Q: What surface does this 69-residue minibinder cover on its target, a putative bacterial ABC transport system ATP-binding protein?

The target is: MPLIHTQQLVKSYGDGIQQVRALDGVDLDIEQGDFVAIIGASGSGKSTFMNMIGCLDTPTSGTYELAGQNVSQMTIDELADIRSQRIGFVFQQFNLLARTTALDNVAMPLQYIRSGKLAGLSKTEQKEHARNRLAQVGLGDRLSHTPSEISGGQQQRVAIARALVNDPDLILADEPTGALDSKMTVEIMDLLKSLNQEGMTVIVVTHEPDVAAYANHVVVFKDGKIIEVKHQHHASVPPVL

The starting binder is: SKEEEIEEEFRDEMLYLESLKNHYLYLIFRSKGEGFEEKAKPLMKEFDKDAKNAIKVFLKKVKKILESQ

A: Its two helices cover a hydrophobic stretch formed by target L56, F89, F91, L97, M108 and Y112, bordered by the charged D57, D77, R83, R114, K123 and D174. All structures and binding effects here are computed, not measured.

Q: With the start as the incumbent, what does the binder swap R30→Y in helix 1 do?

A: It is predicted to destabilize the complex. Arginine forms a salt bridge with target D174, hydrogen-bonds to N51 and lies against M50. Tyrosine cannot be placed reliably, but losing the charge pair is a likely cost.

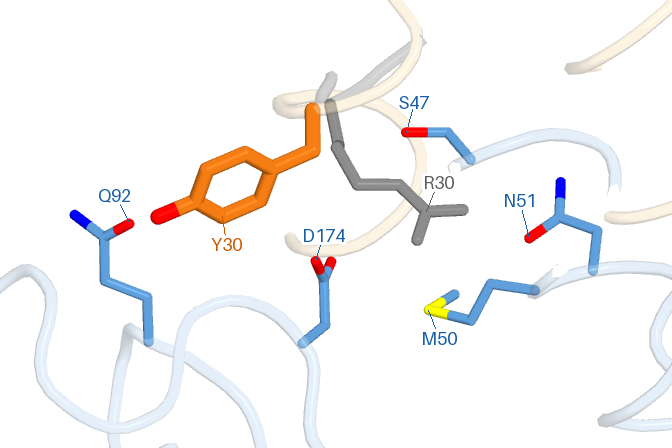
R30→Y overlaid on the incumbent's pose, with the old side chain gray, the new one orange and target residues, including M50, N51 and D174, blue. Only one of the repeated predictions is pictured each time, with dashes for its possible hydrogen bonds; the description keeps to bonds found in a majority of the models.

Q: What about N53→Q in helix 2?

A: Predicted stability is about the same, so the incumbent stays. The longer amide keeps both the packing and the hydrogen bond with target R114, although binder K49 loses its salt bridge to target D77.

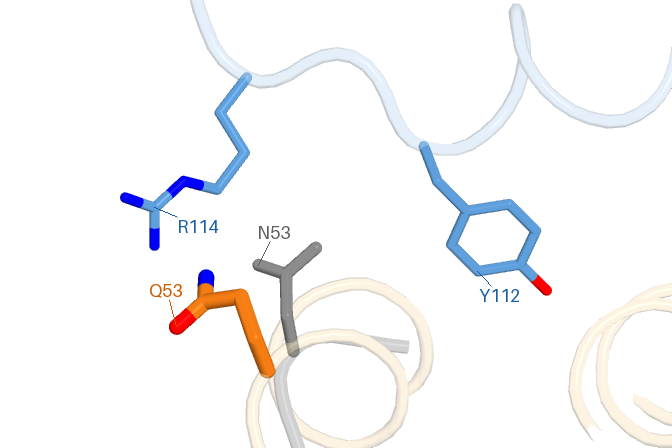
N53→Q beside target Y112 and R114.

Q: How does Y16→I/E18→A in helix 1 fare?

A: This variant is expected to be a weaker binder. In the incumbent, Y16 rests against target M108 and Y112, and E18 against target L97. Smaller side chains may cover that patch less well, but the new pose is uncertain and neither swap can be blamed alone.

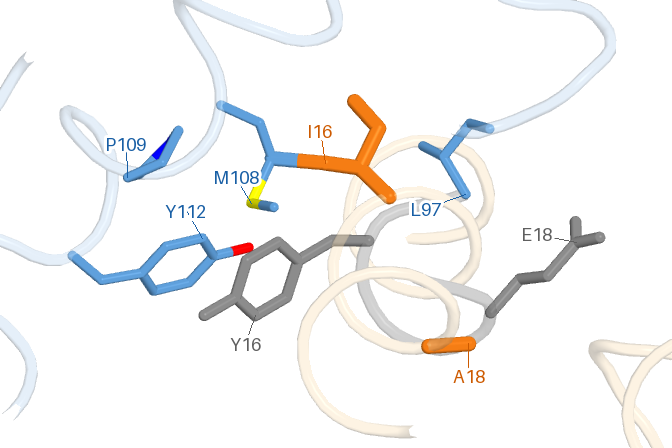
Y16→I/E18→A near target L97, M108 and Y112.

Q: And Y16→M/N53→Y, with one swap on each helix?

A: The pair is predicted to destabilize the complex. It removes the ring that meets target M108 and Y112, along with the amide that bonds to target R114. Either loss could matter, and no dependable pose shows what the replacements do.

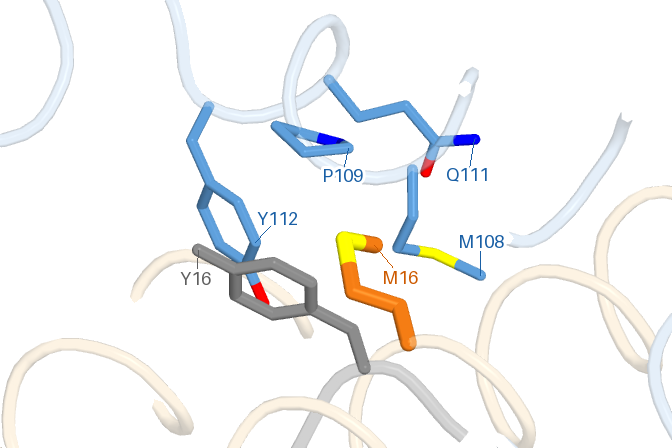
Y16→M near target M108 and Y112.

Q: What happens with Y24→Q in helix 1?

A: A much weaker binder is expected. Tyrosine hydrogen-bonds to target R83. Glutamine can form such bonds too, so it may lack the ring's reach or rigidity, though its placement is unresolved.

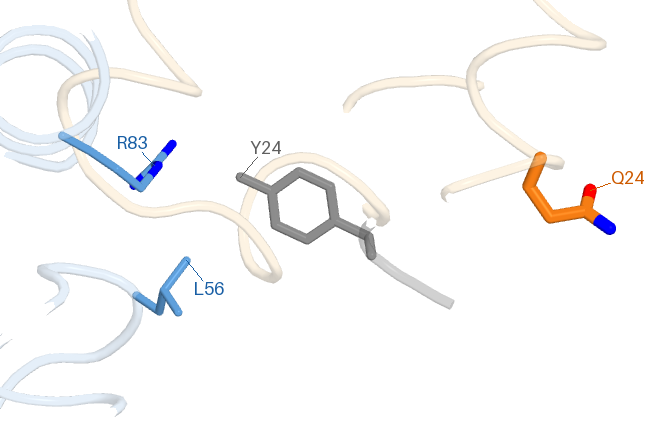
Y24→Q overlaid on the incumbent's pose, with target L56 and R83.

Q: How about D50→K in helix 2?

A: The swap is predicted to destabilize the complex. Aspartate pairs with target R83, and lysine would plausibly turn that attraction into repulsion. The modelled arrangement is too uncertain to confirm this.

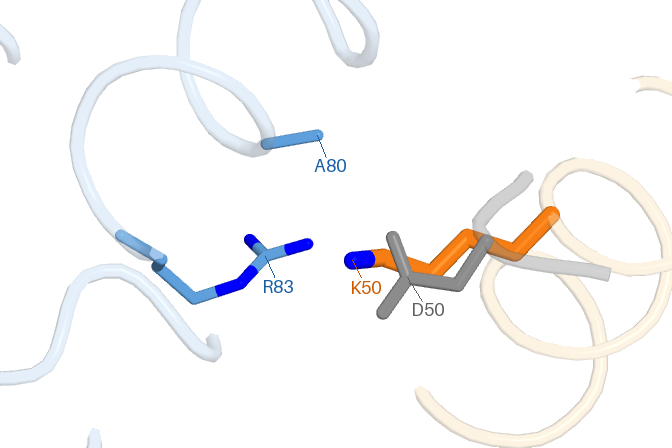
D50→K beside target A80 and R83.

Q: What comes of D12→R/E38→V, which alters both helices?

A: This variant is expected to be a far weaker binder. D12 forms a salt bridge with target K123, while E38 leans on target Y13. Arginine facing lysine is a reasonable suspect, but the swaps come together and their new contacts are unclear.

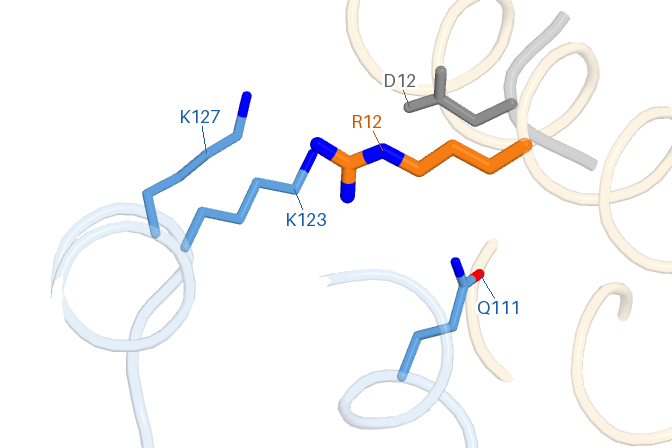
D12→R near target Q111, K123 and K127.

Q: And K49→Q in helix 2?

A: It is predicted to stabilize the complex, and this variant becomes the incumbent. Glutamine stays against target I76 and D77, trading the salt bridge to D77 for a hydrogen bond. Binder N53 now also bonds to D77, binder E46 reaches I76, and binder E13 adds a backbone hydrogen bond to target Y112. These gains may outweigh a lost bond between binder K61 and target Q111.

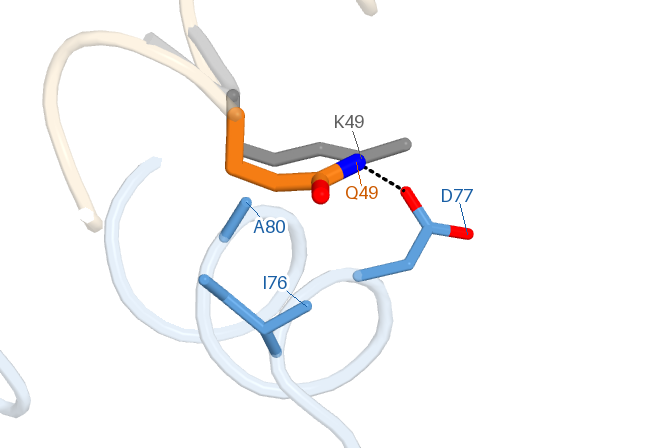
K49→Q beside target I76, D77 and A80.

Q: On that background, what does Y16→K do?

A: It is predicted to destabilize the complex severely. The pose is unreliable, but a charged side chain probably substitutes poorly for a ring against target M108 and Y112. This single swap shows that the position matters, consistent with the isoleucine and methionine variants.

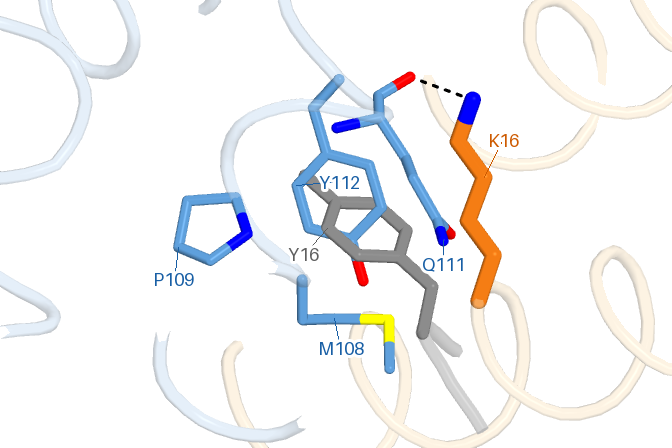
Y16→K near target M108, P109 and Y112.

Q: How does E13→L/P42→R, spanning both helices, compare?

A: It is expected to be a much stronger binder and takes over as the incumbent. Leucine gives up glutamate's side-chain hydrogen bond to target Y112, but keeps the backbone bond and packs against that tyrosine. Arginine retains proline's contact with target D57 and adds a salt bridge. Both swaps suit their neighbours, so neither gets sole credit.

Elsewhere, binder E34 meets target V20, while binder K45 leaves target I76, binder N53 loses its bond to target D77, and binder K56 approaches the like-charged target R114.

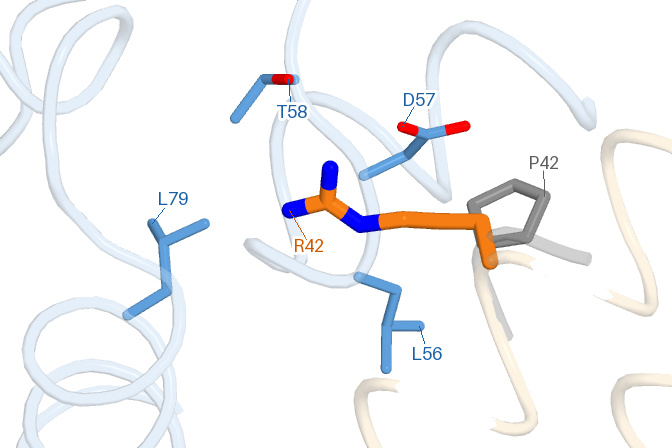
P42→R beside target L56, D57 and T58.

Q: What about F29→E in helix 1?

A: Expected binding is essentially unchanged, and the swap is not kept. Neither side chain touches the target consistently, which may explain the tolerance for such different chemistry.

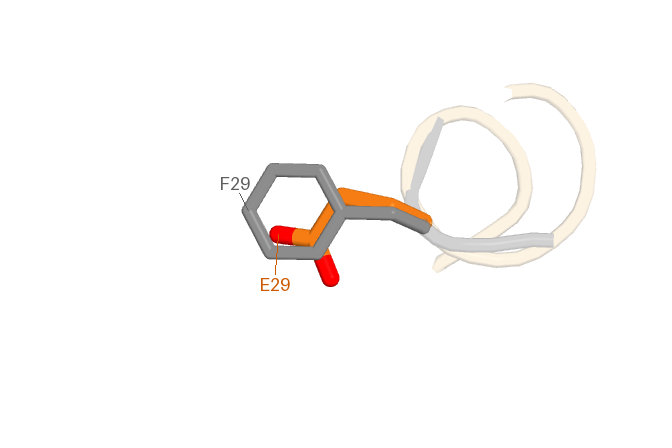
F29→E, with no target residue close enough to draw.

Q: And L15→K on the same helix?

A: The complex is predicted to be about as stable, leaving the incumbent in place. Leucine sits against target L97 and M108, whereas lysine only grazes those residues and T100. That packing appears dispensable.

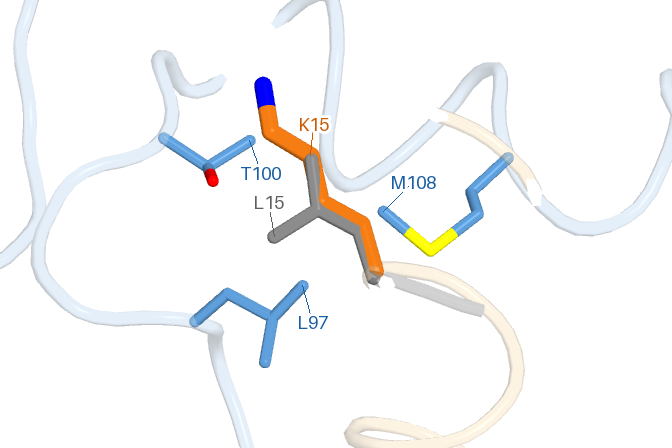
L15→K near target L97, T100 and M108.

Q: What does E38→M in helix 2 do?

A: It makes no clear difference to predicted stability and is set aside. Methionine preserves the contact with target Y13 but loses the hydrogen bond that glutamate makes in the incumbent to the backbone of target G14.

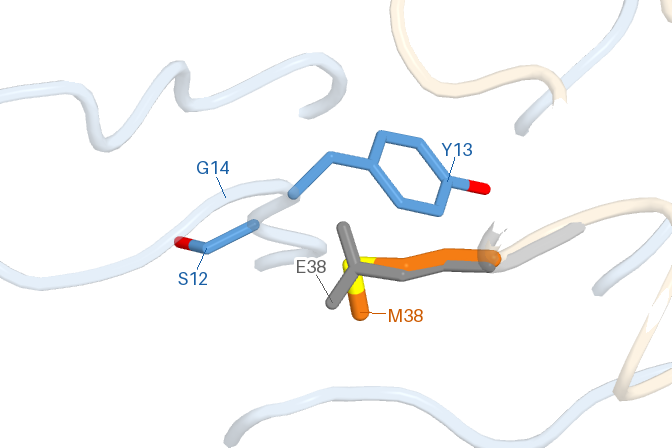
E38→M beside target Y13 and G14.

Q: How does E46→V, further along that helix, fare?

A: It is predicted to stabilize the complex and joins the incumbent. The direct contacts do not explain why: glutamate packs against target L56, I76 and R83 and forms a salt bridge with R83, while valine only brushes them.

The benefit may be indirect. Binder R42 now reaches target I76 and hydrogen-bonds to the L56 backbone, binder N53 regains target D77, and binder K56 no longer crowds target R114. Binder D12 does lose a backbone hydrogen bond to target Y112.

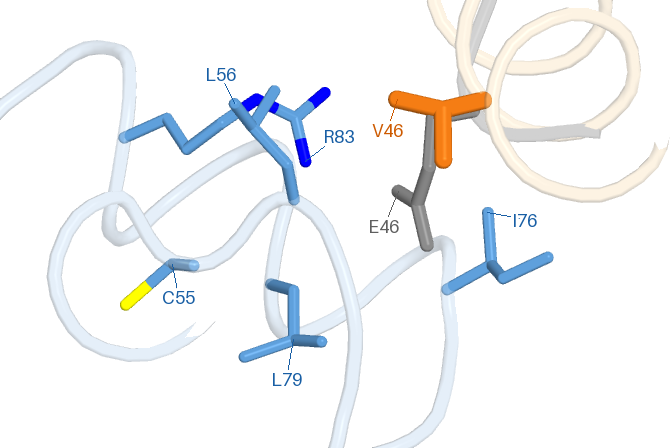
E46→V near target L56, I76 and R83.

Q: What about E34→D/E38→F, in the loop and helix 2?

A: This variant is expected to be neither a stronger nor a weaker binder, so the incumbent holds. Aspartate still touches target V20. Phenylalanine lies against target Y13 and G14, with packing replacing the hydrogen bond to G14.

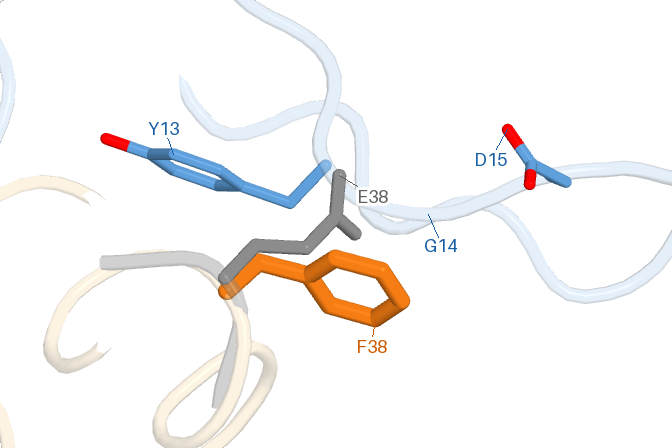
E38→F beside target Y13, G14 and D15.

Q: And R30→K/A54→F, one on each helix?

A: A weaker binder is expected, and neither swap is kept. Lysine maintains the salt bridge to target D174, and phenylalanine, like alanine, contacts target Y112. However, binder N22, H23 and Y24 lose their respective contacts with target N95, F89 and R83, while binder Y16, S19 and K61 gain ones with target P109, N95 and Q111. The binder may be settling less favorably, through either swap or both.

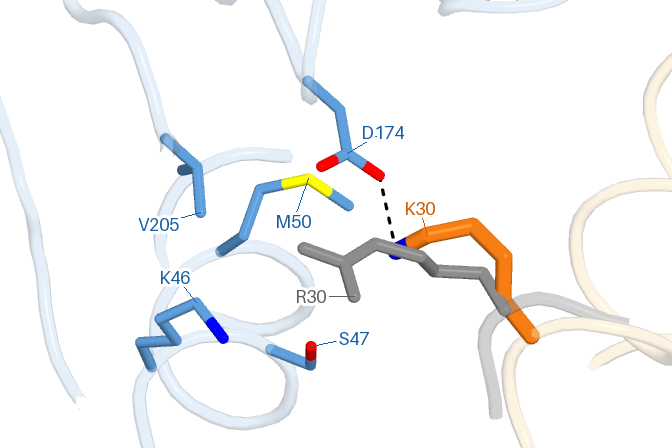
R30→K near target S47, M50 and D174.

Q: Which design comes out best overall?

A: The one carrying E13→L/P42→R/E46→V/K49→Q, which has a confidently modelled interface and is expected to be a far stronger binder than the start.

Its sequence is: SKEEEIEEEFRDLMLYLESLKNHYLYLIFRSKGEGFEEKAKRLMKVFDQDAKNAIKVFLKKVKKILESQ

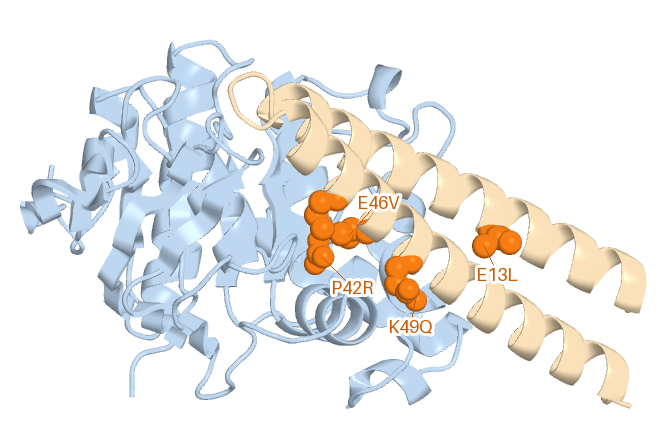
The whole final complex, with the target pale blue, the binder pale orange and the side chains that differ from the start as orange spheres.

Q: So what does this target want from a binder?

A: The predictions favor tyrosine at binder position 16, against target M108 and Y112, and at 24, bonding to target R83. They also favor complementary charges: binder R30 facing target D174, D50 facing target R83 and, less certainly, D12 facing target K123. Binder H23, Y26 and L27 cover target F91, though no variant tests them.

Hydrophobic L13 beside target Y112 and positive R42 beside target D57 are favored as a pair. So, in separate swaps, are a neutral amide at binder position 49 and a small nonpolar side chain at 46, suggesting that some salt bridges are worth giving up. Binder positions 15, 29, 34 and 38 appear more forgiving. The predictions argue against lysine at 16 or 50, glutamine at 24 and tyrosine at 30, each of which removes a well-placed ring or a matched charge.